# Substitutions in a nanobody against a DUF4258 domain-containing protein

The target is a DUF4258 domain-containing protein.

Target sequence: MDYDKIKKLTKEKKILITDHAWEAIDKREISTKEVISVILNGEIIEEYKEDKPCPSSLILGFVGSRSIHVLVALCKEHIRIITTYEPDAAKWVDYRFRKKEGK

Starting nanobody, numbered sequentially rather than by an antibody scheme: QVQLVESGGGLVQPGGSLRLSCAASGFSFSRSPMTWVRQAPGKGPEWIATIIGDEDTYYADSTKGRFTISRDNAKNTLYLQMTSLKPEDTALYYCARPKYLYPGGVEYSYRGPGTQVTVSS

A model of the two together, with the target as the first chain:
């Protein structure tokens, strides 16, 4: 986990937003500025070291009263915003812990 | 459908000014970063400026201090105010929704067809 590097690259605006991530952003009515704020001020709640093309982390943050998840891949010289969404209370406890199977 | 349409180009003398516009539709304009890119004949694309939100702006060194990016979210319109124009600024100018926010990035999810700016005596 290298959250300091994720934040550094984000502050330097070394950020790639894929077409898929754009669709998620538009669908959820979340601005790019808000996504960046979640990355800079949030917490990593899961890591996916085997993700391609680069390892990724799920970041939890808040914008006003909204809870936001942002999936970020950490590549060598940039980050990729993979997707974003509001966590579903049916699937997440306290926005950060996955509920067990069937719950 | 995403649509970006630039206007405001033309022929101008060195030292002159122009204001380019980019009308946007088909996506959440106010939530998107927007960028200007130019391409001179026989050269690769050159990133000019990016705006994130209303006030977070970034400029290429070649145009810093002479060009100003801005937007009007109520009109879904992006602007490039150009001053102190030089013959080296002659290019096709287009707006884009960028993939890369980093200065120098010329990859985009969508771009317009562009408007020609020609700076000549």
């Amino acid at each position: 986990m290298d959250y300091d590097k994720i934040k550094k690259l984000t502050k330097e605006k070394k950020i790639l937003i894929t077409d898929h991530a754009w669709e998620a952003i538009d669908k959820r009515e979340i601005s790019t500025k808000e996504v960046i704020s979640v990355i800079l001020n949030g917490e990593i709640i899961e890591e996916y070291k085997e993700d391609k093309p680069c390892p990724s982390s799920l970041i939890l943050g808040f914008v006003g009263s909204r809870s936001i998840h942002v999936l970020v891949a950490l590549c060598k010289e940039h980050i990729r915003i993979i997707t974003t969404y509001e966590p579903d209370a049916a699937k997440w406890v306290d926005y950060r812990f996955r509920k067990k199977e069937g719950k | 459908q995403v649509q970006l349409v630039e206007s405001g180009g033309g022929l101008v003398q060195p030292g002159g000014s122009l204001r380019l516009s980019c009308a946007a539709s088909g996506f959440s304009f106010s939530r998107s970063p927007m960028t200007w890119v130019r391409q001179a004949p026989g050269k690769g694309p050159e990133w000019i400026a990016t705006i994130i939100g209303d006030e977070d702006t970034y400029y290429a060194d070649s145009t810093k201090g002479r060009f100003t990016i801005s937007r009007d979210n109520a009109k879904n319109t992006l602007y490039l105010q150009m001053t102190s124009l030089k013959p080296e600024d002659t290019a096709l100018y287009y707006c884009a929704r960028p993939k890369y926010l980093y200065p120098g990035g010329v990859e985009y999810s969508y771009r317009g067809p562009g408007t020609q700016v020609t700076v000549s005596s």

All structures and binding outcomes here are computed predictions, and none comes from an assay.

## 1. P98A

Binder Pro98, in CDR3, only grazes target Trp22. P98A produces weaker predicted binding, so the starting design remains the parent, the best design so far and the basis for the next trial. The variant cannot be placed reliably on the target. One possibility is that the rigid proline ring helps shape CDR3.

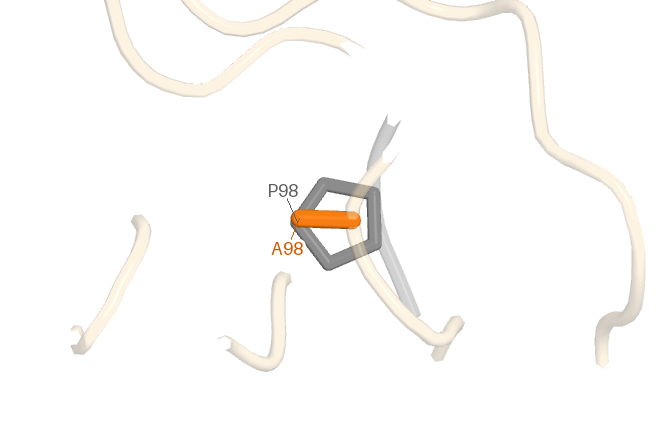
P98A is shown with the old side chain in gray and the new one in orange; target residues, blue in close-ups, are too distant to appear here. Here and below, any dashes link polar atoms that lie close in one sampled model; some don't hold up in repeat predictions, and the text doesn't count them.

## 2. Y102W

Binder Tyr102, in CDR3, lies against target Lys13 and Lys14, with a backbone-to-backbone hydrogen bond to Lys13. Y102W improves predicted affinity and is carried forward.

Trp102 keeps the backbone bond and rests on target Lys14, Ile15 and His78. Binder Leu101 gains contact with target Ile17, while binder Tyr58 loses its hydrogen bond to target Lys13. The larger indole ring probably covers this partly nonpolar patch more fully.

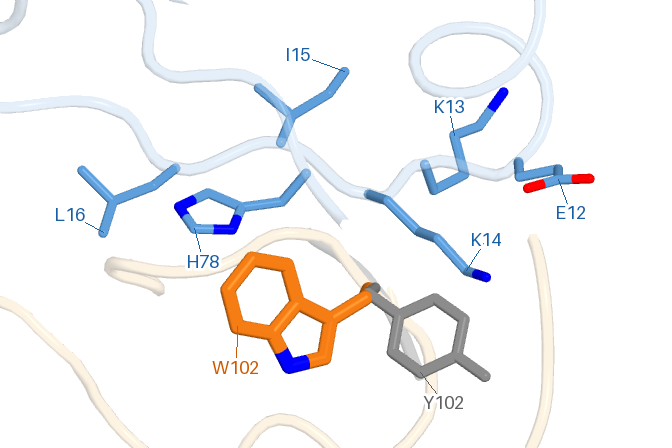
Y102W is shown with target Glu12 through Leu16 and His78.

## 3. E55D

Binder Glu55, in CDR2, has no lasting contact with the target. With E55D in place, the parent is predicted to be outperformed, and the variant replaces it.

Asp55 forms a salt bridge with target Lys33, and binder Lys99 gains one with target Asp19. The shorter side chain may present the same negative charge in a better position.

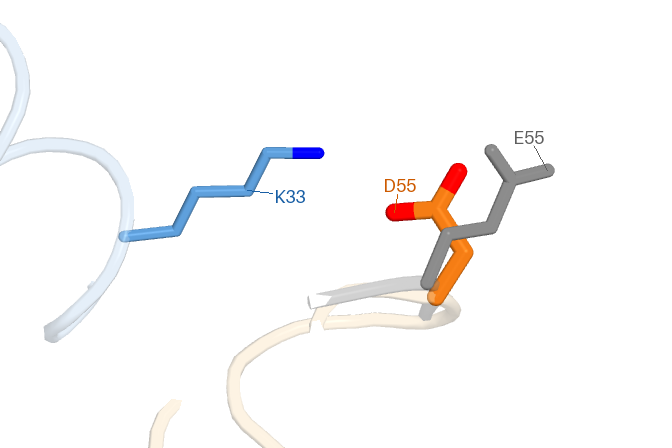
E55D is shown beside target Lys33.

## 4. G53V

Binder Gly53, in CDR2, makes marginal contact with target Lys33. Predicted affinity for G53V is severely compromised, and the parent is retained. No dependable bound structure emerges, so contacts cannot explain the loss. Valine branches close to the backbone and may disturb a loop conformation that glycine allows.

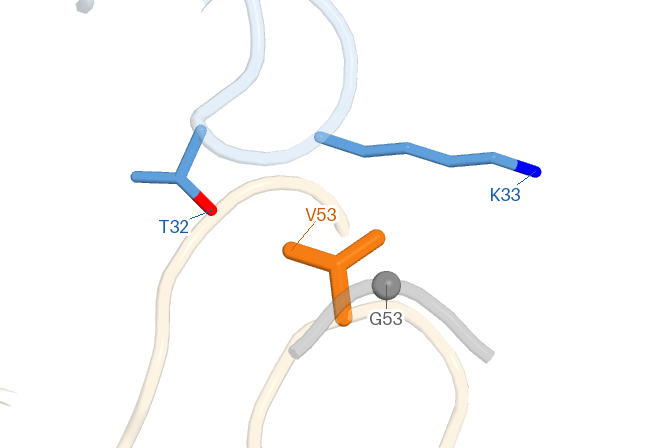
G53V is shown with target Thr32 and Lys33.

## 5. P98L

P98L puts a larger aliphatic side chain at the CDR3 proline that skims target Trp22. Applied to this binder, it is predicted to be highly detrimental and is not kept. The model again finds no convincing binding arrangement, which suggests that hydrophobic bulk cannot replace the backbone constraint of proline.

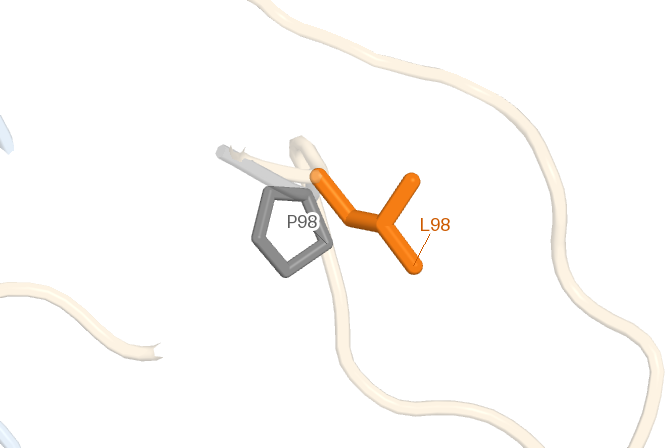
P98L is shown with no target residue near enough to draw.

## 6. Y100Q

Binder Tyr100, in CDR3, rests against target Leu16. Set against the parent, the Y100Q variant is superior in predicted binding and becomes the new parent.

Gln100 only brushes target Ile15 and Leu16. However, the backbone of binder Pro98 gains a hydrogen bond to target Trp22, and binder Trp102 now reaches target Leu16. Removing the tyrosine ring may let these neighbors settle more closely.

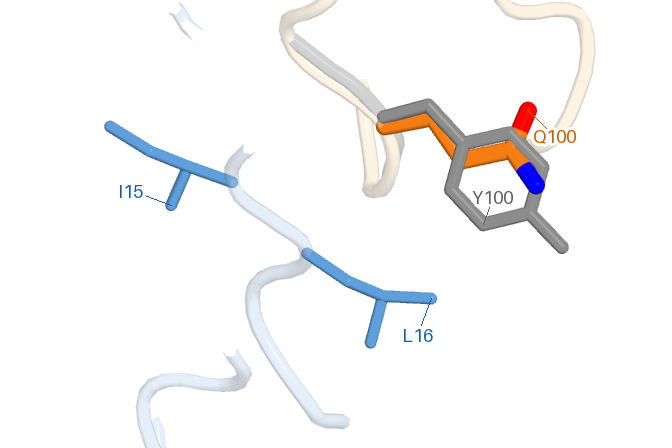
Y100Q is shown with target Ile15 and Leu16.

## 7. Q100R

Q100R places a long, positive side chain where binder Gln100 lightly touches target Ile15 and Leu16. The result is weaker predicted binding, so glutamine stays.

Arg100 contacts target Leu16, while binder Trp102 loses that contact and binder Pro98 loses its bond to target Trp22. Tyrosine shows the same pattern, suggesting that a large residue here competes with Trp102 for space.

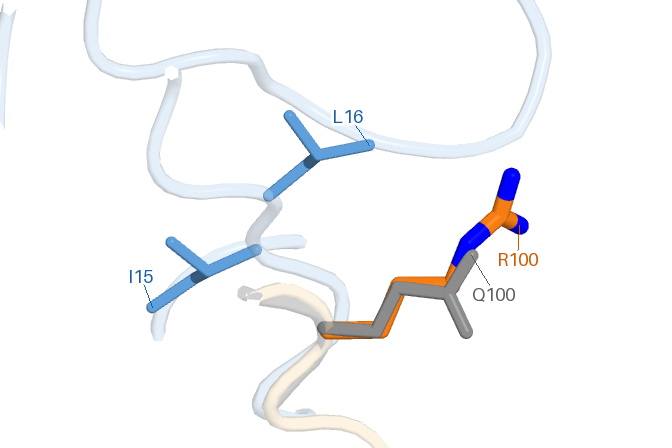
Q100R is shown next to target Ile15 and Leu16.

## 8. W102D

Binder Trp102 covers target Lys14, Ile15, Leu16 and His78 and bonds to the backbone of target Lys13. W102D weakens predicted affinity and is dropped.

Asp102 keeps the backbone bond but lies only against target Lys14, forming no salt bridge despite the nearby lysines. The loss of broad nonpolar contact is the likely cost.

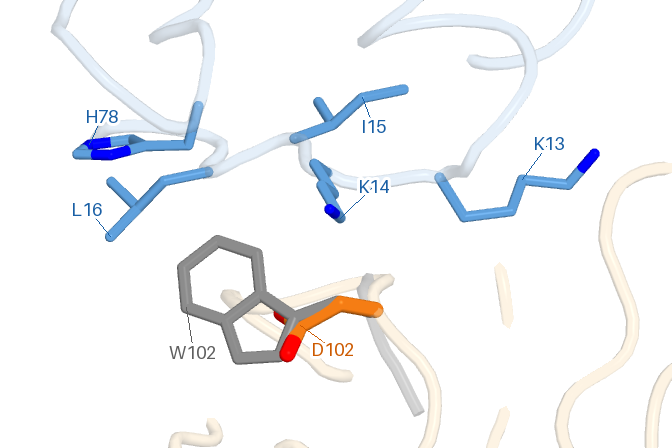
W102D is shown with target Lys13 through Leu16 and His78.

## 9. P98V

In the current parent, the backbone of binder Pro98 is hydrogen-bonded to target Trp22. If P98V is made, the parent is expected to be by far the better binder, so proline stays. The variant's position on the target is uncertain. As with alanine and leucine, a loss of CDR3 shape is a plausible cause.

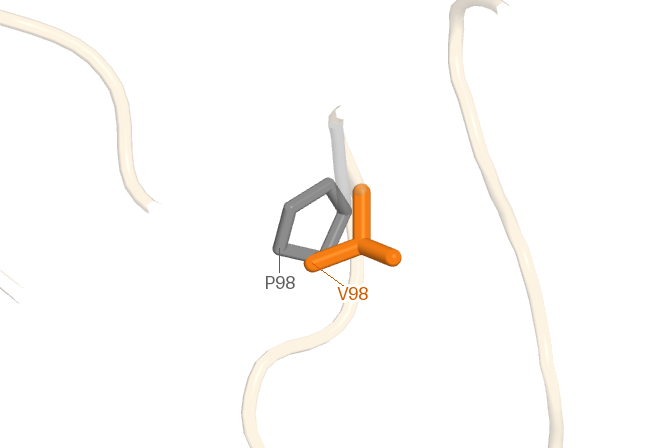
P98V is shown without target residues, none being close enough.

## 10. D56W

Binder Asp56, in CDR2, forms a salt bridge with target Lys13. Predicted affinity for D56W is compromised, and the substitution is set aside.

Trp56 lies against target Lys13 and Ile36, and binder Ile52 gains contact with target Lys33. The added packing apparently does not make up for the lost charge pair.

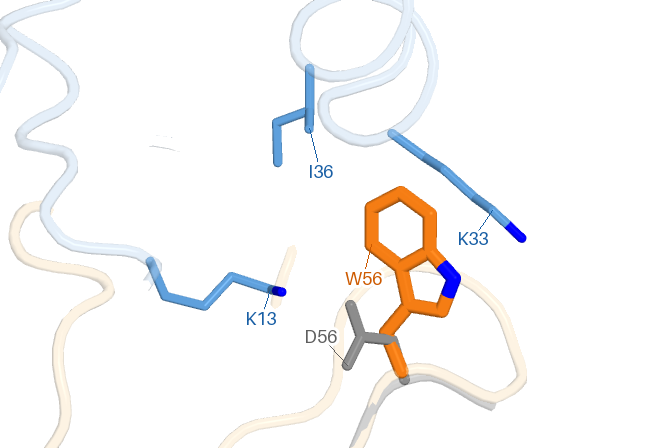
D56W is shown with target Lys13, Lys33 and Ile36.

## 11. W102L

W102L puts a smaller hydrophobic residue in place of the CDR3 indole that spans target Lys14, Ile15, Leu16 and His78. It is predicted to be strongly detrimental to binding, and tryptophan is retained.

Leu102 keeps the backbone bond but contacts only target Lys13. Binder Ile52, Asp55 and Leu101 lose their interactions with target Ile36, Lys33 and Ile17, respectively. The site appears to favor a broad aromatic face over hydrophobicity alone, and these wider losses may be why leucine costs more than aspartate.

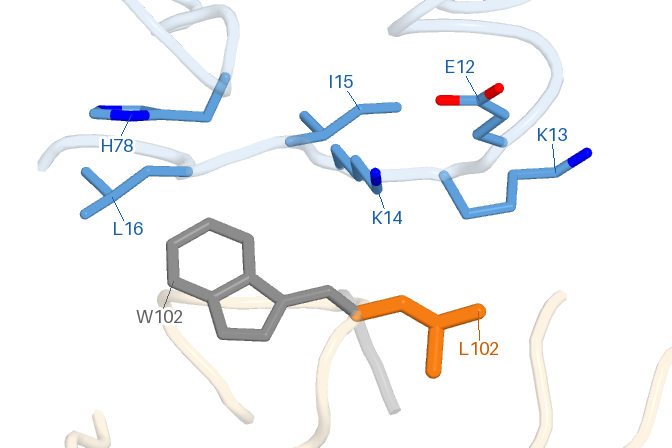
W102L is shown with target Glu12 through Leu16 and His78.

## 12. G53W

G53W introduces the largest side chain at the CDR2 glycine that grazes target Lys33. Compared with the parent, the variant is about equal in predicted binding and is not adopted.

Trp53 contacts target Lys13, Ile15, Thr32, Lys33 and Ile36, and binder Asp54 gains a salt bridge with target Lys13. In CDR1, Arg31 loses contact with target Glu29 and one bond to target Thr32, while binder Ser32 leaves target Trp22. Gains in one loop seem to offset losses in the other. Size alone therefore cannot explain the valine result.

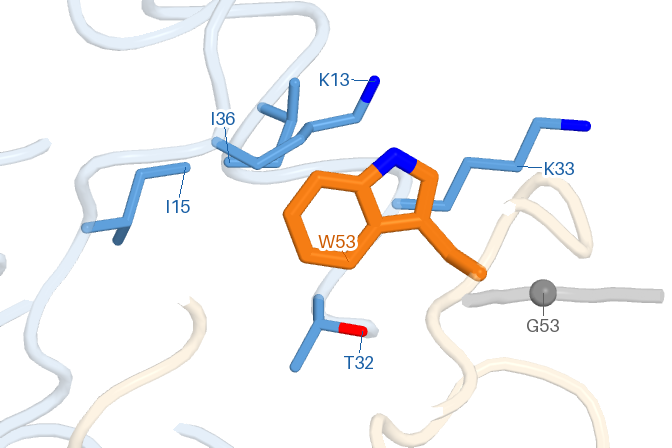
G53W is shown among target Lys13, Ile15, Thr32, Lys33 and Ile36.

## 13. Y58D

Binder Tyr58, in CDR2, lies against target Lys13. Y58D yields weaker predicted binding, and the parent stands.

Asp58 forms a salt bridge with that lysine, while the bridge from binder Asp55 to target Lys33 disappears. Binder Asp56 already pairs with target Lys13, so another carboxylate may be worth less than the aromatic ring it replaces.

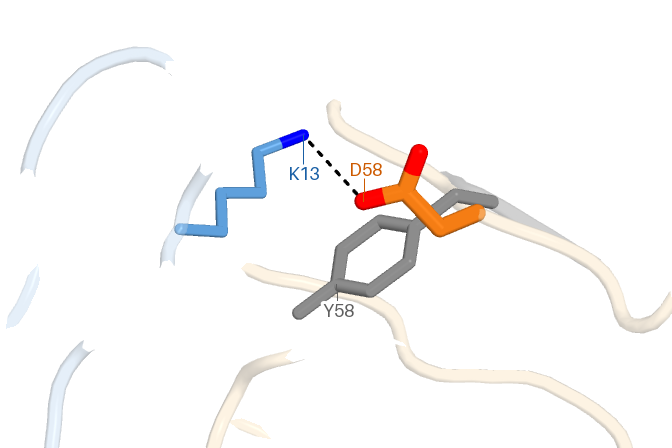
Y58D is shown beside target Lys13.

## 14. R97W

Binder Arg97, in CDR3, rests on target Trp22 and forms a salt bridge with target Asp26. R97W lowers predicted affinity and is not carried forward.

Trp97 still contacts target Trp22 but cannot supply the charge, and binder Asp55 also loses its bridge to target Lys33. New hydrogen bonds join binder Ser28 and Arg31 to target Asp26, and binder Ser109 to target Asp19. They appear insufficient to replace the lost ion pairs.

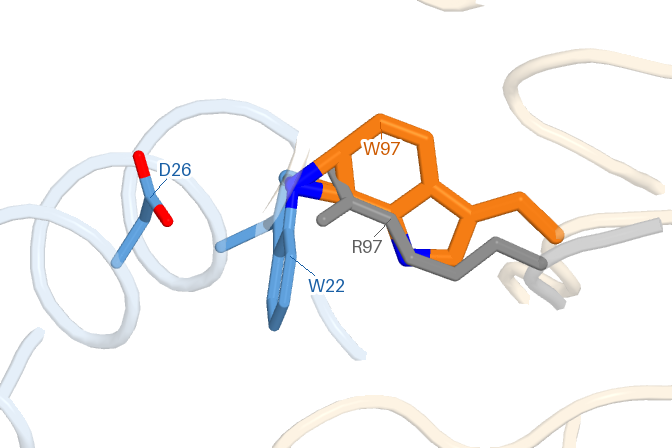
R97W is shown with target Trp22 and Asp26.

## 15. R31G

Binder Arg31, in CDR1, runs along target Glu29, Ile30 and Ser31, and its backbone bonds to target Thr32. With R31G, the parent is expected to be roughly matched, and it stays in place.

Gly31 retains only a backbone hydrogen bond to target Thr32. Binder Ile52 loses contact with target Ile36, and binder Asp55 loses its bridge to target Lys33. The contacts do not explain this tolerance, although the arginine side chain may simply contribute little.

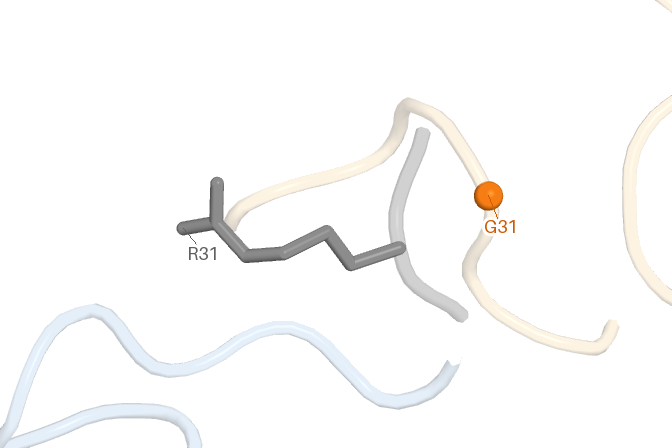
R31G is shown with the old binder overlaid on the new pose and no target residue close enough to draw.

## 16. P98W

P98W substitutes a bulky aromatic residue for the CDR3 proline whose backbone bonds to target Trp22. Predicted affinity is severely compromised, and the variant is discarded. No reliable complex is obtained. Small, branched and aromatic replacements all behave this way, which points to a conformational role for proline.

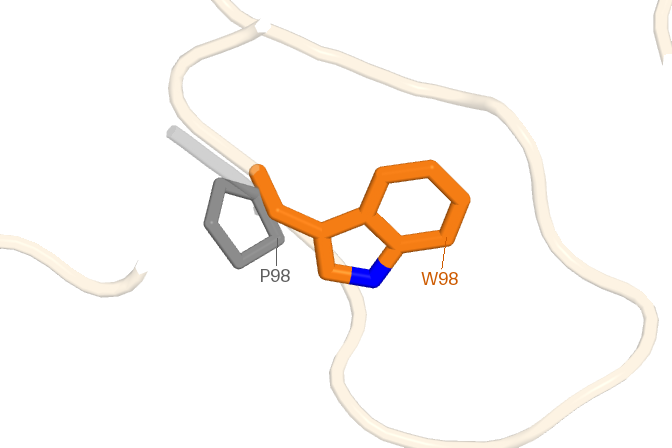
P98W is shown with no target residue within drawing range.

## 17. P33A

Binder Pro33, in CDR1, sits against target Trp22 and Thr32. In this binder, P33A is predicted to be beneficial and is carried forward.

Ala33 gives up target Trp22 but stays against target Thr32 and adds a backbone hydrogen bond to it. The backbone of binder Ser28 bonds to target Asp26, and binder Ile52 reaches target Lys33, although binder Asp55 loses its bridge to that lysine. Unlike proline, alanine has a backbone NH to donate, which may account for the gain.

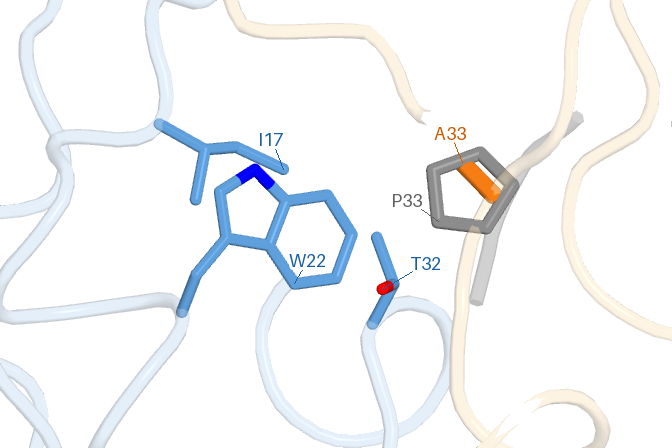
P33A is shown with target Ile17, Trp22 and Thr32.

## 18. K99R

Binder Lys99, in CDR3, pairs its backbone with that of target Ile17 and forms a salt bridge with target Asp19. Set against the parent, the K99R variant is essentially indistinguishable in predicted binding, so lysine is kept.

Arg99 preserves both interactions but comes close to the like charge of target Arg80. Either basic residue seems adequate, with repulsion perhaps canceling any advantage of arginine.

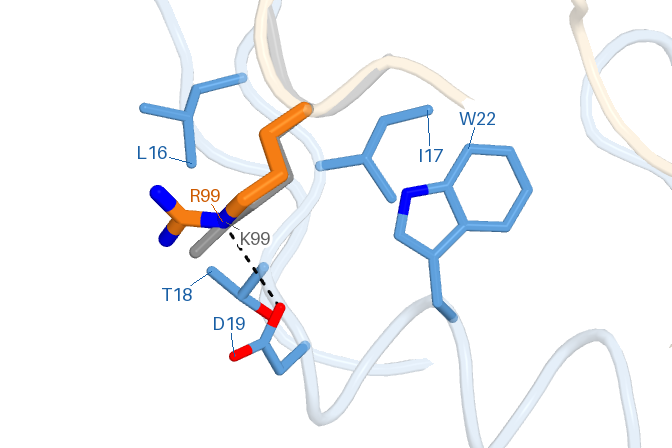
K99R is shown with target Leu16 through Asp19 and Trp22.

## Final design

The best design is P33A/E55D/Y100Q/Y102W. It is predicted to bind far better than the starting nanobody, and its interface is modeled with confidence.

Final sequence: QVQLVESGGGLVQPGGSLRLSCAASGFSFSRSAMTWVRQAPGKGPEWIATIIGDDDTYYADSTKGRFTISRDNAKNTLYLQMTSLKPEDTALYYCARPKQLWPGGVEYSYRGPGTQVTVSS

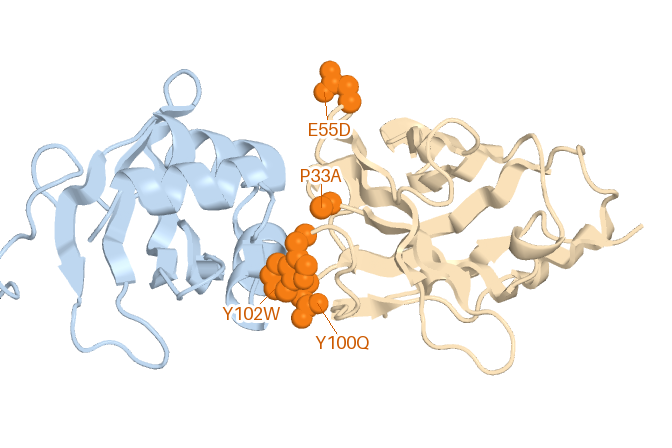
The final complex is shown with the target in pale blue, the binder in pale orange and the side chains that differ from the start as orange spheres.

## What the target favors

The predictions favor a CDR3 whose backbone pairs with the target's, joining binder positions 99, 101 and 102 to target Ile17, Ile15 and Lys13. Binder Leu101 covers the two isoleucines, and tryptophan is the best residue tried at 102. Proline is preferred at 98, and glutamine over larger residues at 100. Positive side chains at 97 and 99 complement target Asp26 and Asp19.

In CDR2, the predictions favor an acid at 56 and an aromatic ring at 58, both engaging target Lys13, with binder Ile52 packing alongside. Aspartate is preferred to glutamate at 55, though its salt bridge is absent from the final model. In CDR1, alanine at 33 allows a backbone bond to target Thr32, whereas the side chain at 31 appears dispensable.

The binder changes that the predictions most disfavor are replacing Pro98, placing valine at 53 and placing leucine at 102. They also argue against aspartate at 58 or 102, and against trading the salt bridges at 56 and 97 for tryptophan packing.